# Reshaping a minibinder interface, side chain by side chain

The target is an exonuclease domain-containing protein from a Pseudomonadales bacterium.

Target sequence: MTILPLFLDIEASSLASASYPIEIAWTKPNNIIESYLISPAGIASWSDWSATAQKLHGISQFQLLEQGKPPRWVVHRMNEQLLGQTLYSDNPDYDTFWLAELYKKSGGLTPNFVIKHIDNVLSELLWPHYPQQTQINQRIKQIKQLAREQANGQHRAAVDVMYLQKLYQLAQSCVADSKLNMIQG

Starting minibinder sequence: MKESEEAREYIKNTYEFMKNIYKQVKKEVKEIEKFLTKSERKKLMKLVKKIQDIVKKYESDPDNPDFTEKDFEEFKKLLREFFKLEEKYQKEL

In silico complex, binder last:
């Protein structure tokens, strides 16, 4: 089995400084996606809520209360499953912020994995086949545009992780096309 | 004892979130009540009153609330009933 990059996405209650994670998804080495709603119950500082954000992700506050996992459960699950791994995200600054908030409220664990920008792994795949950084940047831009056009528009963590998988697959296709052009040239 | 104190702190720390959900319930009742029969409206308002009563138990003394683990589980049960009923009428909105 080919080892693929691992991906992470987090949905939050808002984009404000008081925001907190409400849904998280990640991939595992076996390419399976895990996704969980996160309950804010029992956490006094987790009450900020954006109606605008809710229109995008479609998650209600009652769904979180009813179906959400406790932060402690989620972070234990993540550390159990992701020891020593690198997870790639399209927005690692926000995801790192929300991950830190999740772990802070979960009873003392710290992440045993790291988060990096997906552009790092896309660039690593592309740079042997494109001679200039501007070409690599343009290919990444084109790949993201194409993947967005194929997205269903709902902003849920599992869907966004599938989008990240699609970005990597499209980069692999660009590599395959580049090799065909070099054979002709 | 220890578990009861932990549960009380958990519920106390959930209060603002519960208030937000109750605010949403009141808003949604206004949106669906025009589609309800008199009998259905009476049933809905009884349900909403039960939800309100639980929220008010906490408000009476936030530092030492007359609000139990049973109240919290009942709150969740009543919300489940409300949103199930609302779903029935969502097609009318």

All structures and binding outcomes described here are computed predictions, not measurements.

## Binder helix 1 and the target loop

Trial 1 puts N13Q+N20T+I21V into helix 1 of the starting design, our first reference, and predicted binding is greatly reduced. In the reference, binder N13 lies against target G42, I43 and A44 and hydrogen-bonds to that loop's backbone. Binder N20 bonds to the backbone of target S47, while binder I21 meets target Q61 and L65. Altered side-chain lengths could disturb any of these fits, but the variant has no reliable bound structure to show which.

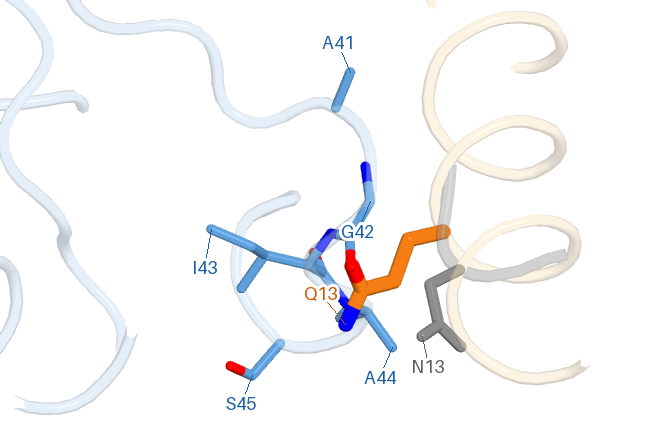
Binder N13Q, overlaid on the reference pose, with the old side chain in gray, the new one in orange and target A41, G42, I43, A44 and S45 in blue. Each close-up shows one of several predicted models, with close polar atoms joined by dashes; the description keeps to bonds found in a majority of the models.

Trial 2, T14M+I21N+Q24H, ranks far worse than the reference and cannot be placed on the target with confidence. Binder T14 normally touches target A41 and hydrogen-bonds to the G42 backbone, and methionine lacks its hydroxyl. Asparagine at binder position 21 brings a polar amide to a spot facing the nonpolar target L65. Either could be costly, whereas binder Q24 has no steady contact to lose.

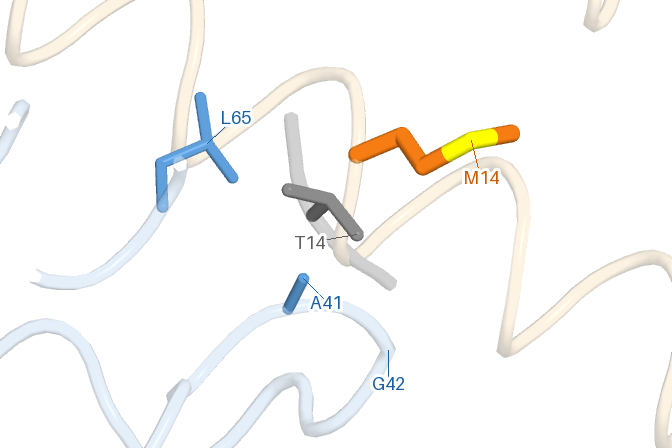
Binder T14M, overlaid on the reference pose, with target A41, G42 and L65.

## Binder helix 3 and the target helix

Trial 3 combines Y10A+N20S+R80K, with a strongly negative predicted effect. Alanine removes the binder ring that covers target A41 and G42, and serine shortens the side chain reaching target S47. In binder helix 3, R80 rests against target F62 and forms a salt bridge with target E66. Lysine keeps the charge but not arginine's flat guanidinium group. With no dependable complex predicted, these changes cannot be separated.

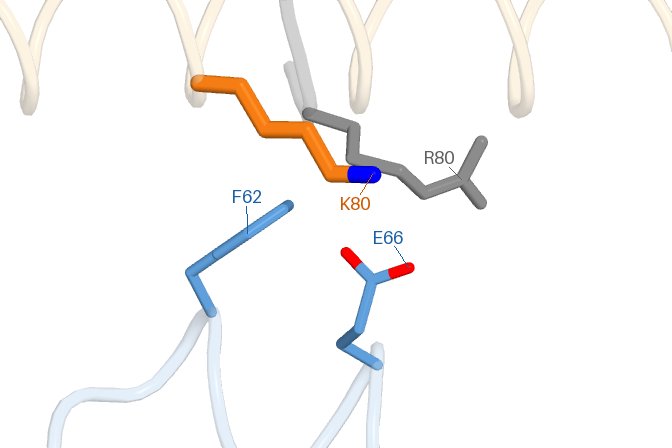
Binder R80K beside target F62 and E66.

In trial 4, Y10A+K76Q+R80L sharply reduces predicted binding and leaves the binder's placement uncertain. The ring over the target loop is again missing, and leucine cannot pair with the charge of target E66. Glutamine also shortens binder K76, whose hydrocarbon stem probably supplies its contact with target L65.

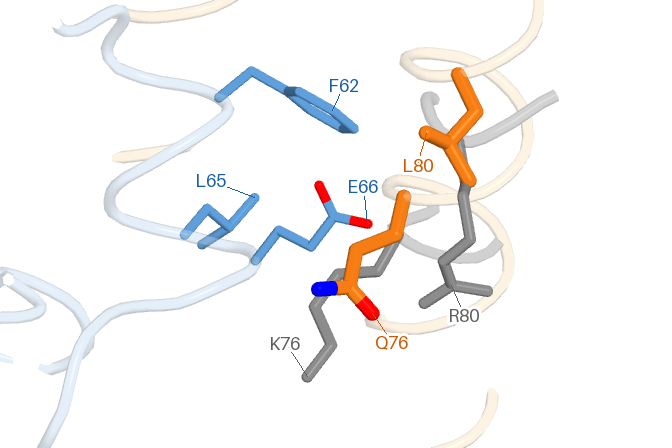
Binder K76Q+R80L with target F62, L65 and E66.

Trial 5 introduces N13D+L79A+F83Y and ranks much worse. Binder L79 and F83 both lean on target F62 in the reference, so this variant trims one neighbor of that ring and adds a hydroxyl to another. Aspartate at binder position 13 also loses the amide that can donate a hydrogen bond to the target backbone. These are only possible causes, since no convincing complex emerges.

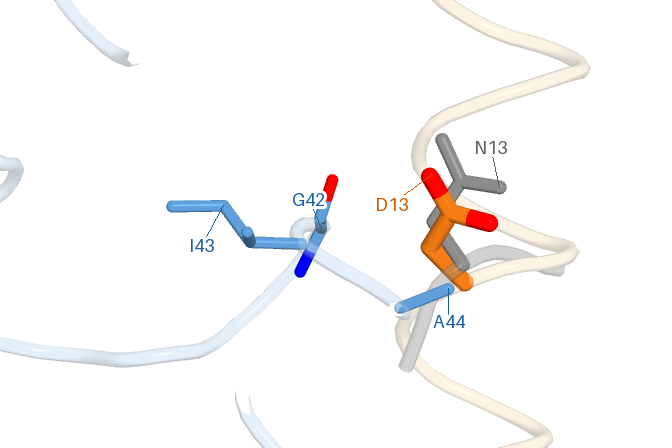
Binder N13D next to target G42, I43 and A44.

Trial 6 makes R80M alone. The predicted effect is large and negative, and the binder has no well-defined position. Methionine is long and could plausibly still lie against target F62, but it cannot form the salt bridge with target E66. Because nothing else changes, this trial points to the arginine itself, probably its charged head, as an important part of the interface.

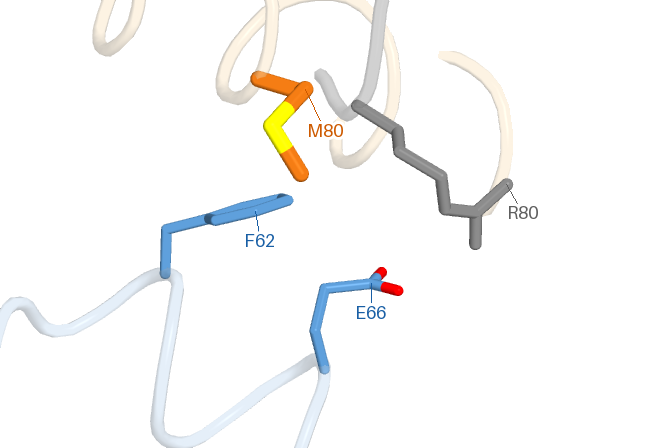
Binder R80M with target F62 and E66.

## The surface from target P40 to L65

Trial 7 makes F17L in helix 1, and predicted binding is greatly improved. Binder F17 contacts target P40, Q61 and L64. Leucine keeps P40 and Q61, gives up L64 and picks up A41 and L65. Elsewhere, binder E16 now meets target S47, and binder I21 reaches target F62. A smaller, branched side chain seems to fit better between the target's loop and helix, letting its neighbors settle in. This variant becomes the reference.

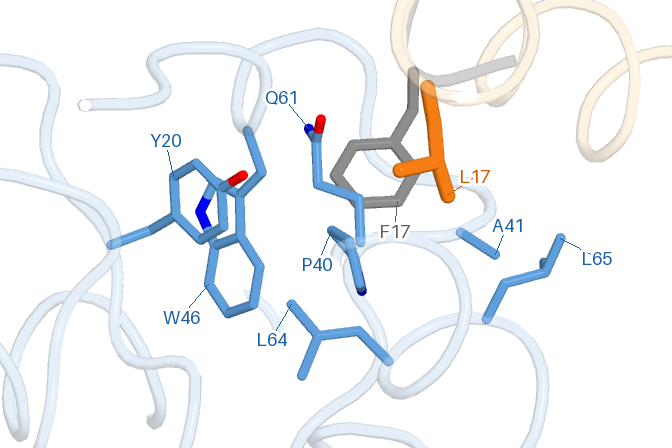
Binder F17L among target Y20, P40, A41, W46, Q61, L64 and L65.

Trial 8 adds K76I+L79K+F83K, which ranks far below the new reference and gives no trustworthy bound arrangement. Two nonpolar binder contacts with target F62 become charged lysines, which are costly to shield from water without an acidic partner. Isoleucine also changes the shape presented to target L65, so the lysines may not be the whole explanation.

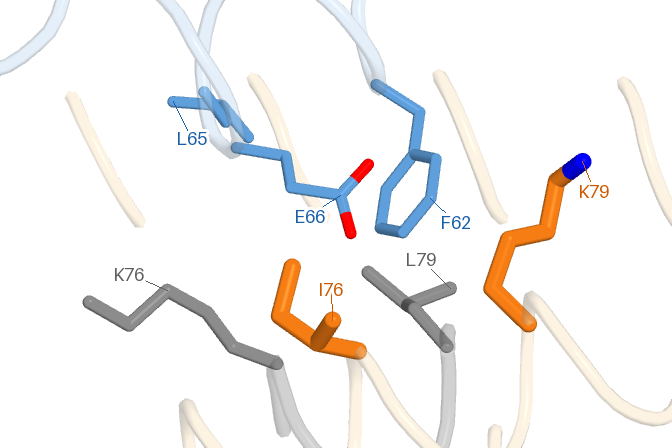
Binder K76I+L79K with target F62, L65 and E66.

With E16L+L79Y+F83Y in trial 9, predicted binding falls steeply. Leucine replaces the binder glutamate touching target S47, and two tyrosines take the positions beside target F62. Their bulk and hydroxyl groups may crowd that ring, although the complex is too uncertain to confirm this.

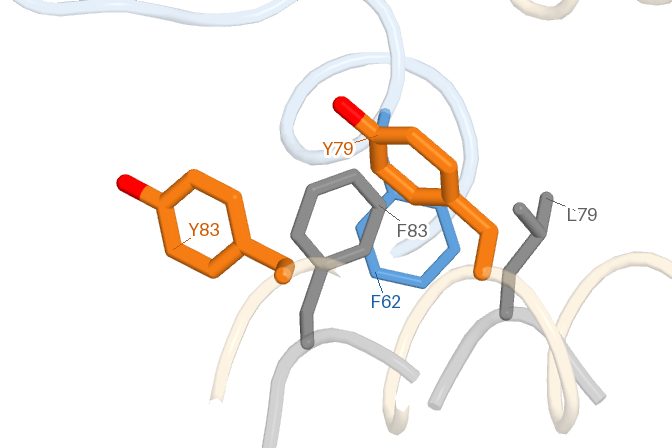
Binder L79Y+F83Y beside target F62.

## Along the face of binder helix 1

Trial 10 brings Y10F+E16P+N20G, and the predicted effect is positive. Binder F10 covers target A41 and G42 just as tyrosine does, suggesting that the hydroxyl is dispensable. Binder position 16 trades target S47 for A44. Binder N20, by now only grazing target S47 and Q61, becomes a glycine that brushes Q61. Binder N13 also regains a backbone-to-backbone hydrogen bond with target A44, seen in the starting design.

Proline and glycine usually destabilize helices, but here they may help helix 1 adapt to the target loop. No single mutation can be credited, and all three join the reference.

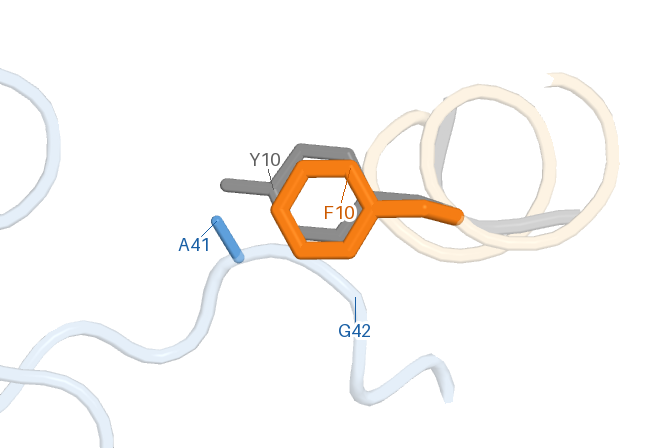
Binder Y10F with target A41 and G42.

Trial 11, F10V+I21M+K76R, ranks much worse. Binder V10 keeps target G42 but loses A41, as does binder L17. Methionine retains the target partners of binder I21, namely Q61, F62 and L65. Binder R76 stays on target L65 and gains a salt bridge to E66, while binder R80 loses its packing against that glutamate. Poorer loop coverage or competition between the arginines could explain the result. Either way, a new salt bridge does not guarantee a better design.

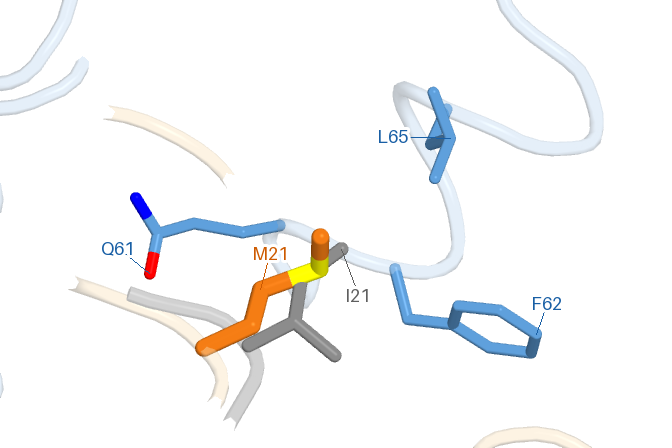
Binder I21M facing target Q61, F62 and L65.

## Around target F62 and L65

Trial 12 applies I11L+Q24S+L79G and improves predicted binding. Binder position 11 has no steady target contact before or after, and binder S24 drops a faint one with target Q54. Binder G79 all but lets go of target F62, yet binder F75 now reaches target L65. Removing the leucine may let helix 3 settle differently, though its contribution is not isolated. Binder L79 is evidently dispensable in this setting, a caution against blaming its loss alone for earlier results. All three mutations carry forward.

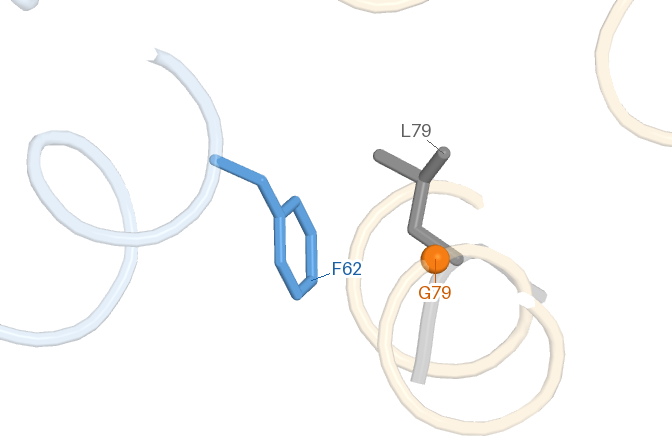
Binder L79G near target F62.

Trial 13 makes the single mutation F83E, and predicted binding is reduced. The glutamate still touches target F62 and adds a hydrogen bond to target S60. Binder V25 and F75 also reach F62, and binder N13 bonds to the target G42 backbone. However, binder L17 loses target A41 and Q61, and binder I21 loses target L65. The gains apparently fail to repay the loss of the aromatic ring and this packing along helix 1.

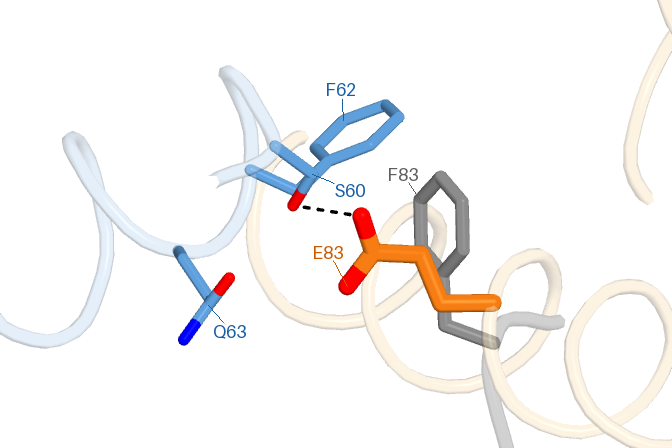
Binder F83E with target S60, F62 and Q63.

In trial 14, F35Q+T68M+F83E ranks worse than the reference. Binder positions 35, in helix 1, and 68, in a loop, make no steady target contact in either form. Binder E83 again bonds to target S60 and touches F62. New contacts appear, including binder L17 with target S47, but L17 again loses target A41 and Q61, and binder P16 leaves target A44. The resemblance to the previous trial suggests that F83E is the main cause.

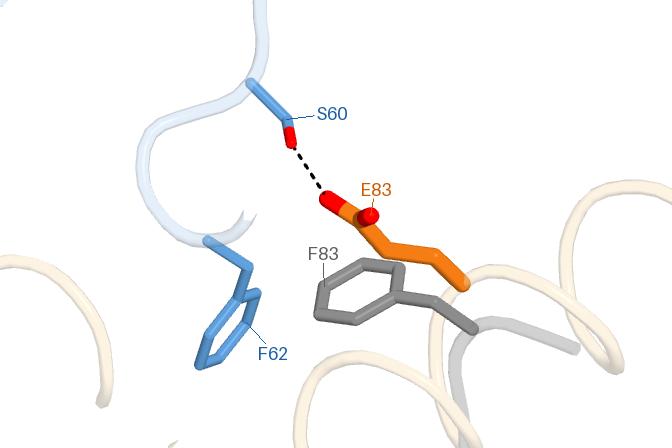
Binder F83E beside target S60 and F62.

Trial 15, M18L+E31Q+S60A, leaves predicted binding essentially unchanged. Binder L18 makes a glancing new contact with target L65, while binder positions 31 and 60, in helices 1 and 2, have no steady target partner before or after. Little changes at the interface, and the reference is kept.

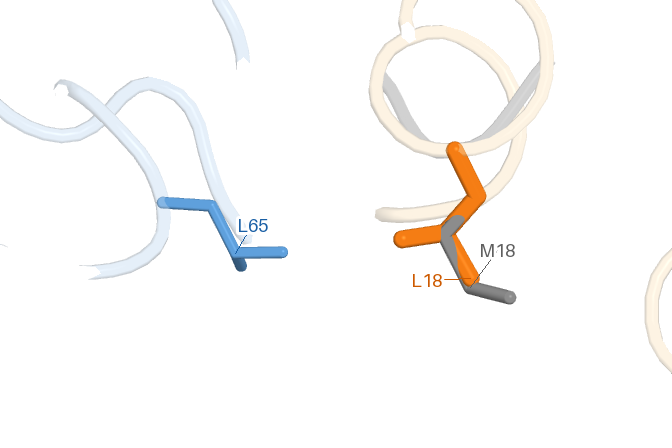
Binder M18L near target L65.

## The interface as a whole

The best design is the one from trial 12. It carries Y10F+I11L+E16P+F17L+N20G+Q24S+L79G, ranks far better than the start and has a confidently predicted interface.

Final sequence: MKESEEAREFLKNTYPLMKGIYKSVKKEVKEIEKFLTKSERKKLMKLVKKIQDIVKKYESDPDNPDFTEKDFEEFKKLGREFFKLEEKYQKEL

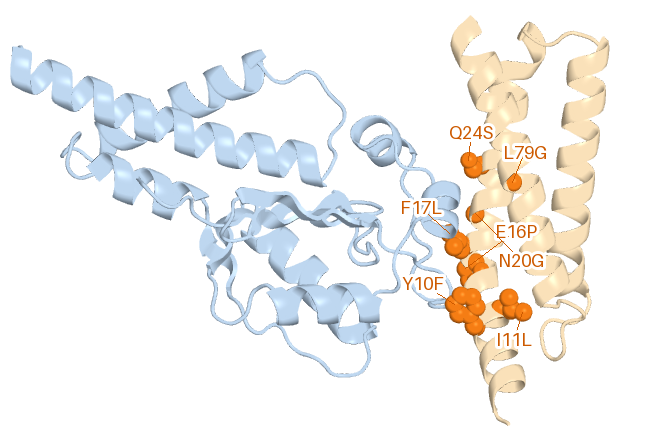
The final complex, with the target in pale blue, the binder in pale orange and side chains that differ from the start as orange spheres.

Against the target loop from P40 to A44, the predictions favor an aromatic ring at binder position 10, with binder N13 and T14 providing close packing and hydrogen bonds to the target backbone. Between that loop and the target helix, they prefer leucine to phenylalanine at binder position 17, the clearest individual gain. Target F62 and L65 are covered by nonpolar binder residues I21, F72, F75 and F83, together with K76, while binder R80 both lies against F62 and pairs with target E66. Proline at binder position 16 and glycines at 20 and 79 suit the modelled interface, though only as parts of combinations.

The best-supported changes to avoid are replacing binder R80 with uncharged methionine and binder F83 with glutamate. Small side chains at binder position 10 and substitutions at 13, 14 or 21 also look unfavorable, but appear only alongside other mutations. Overall, the predictions favor keeping the target's loop and helix snugly covered over adding polar contacts that disturb that fit.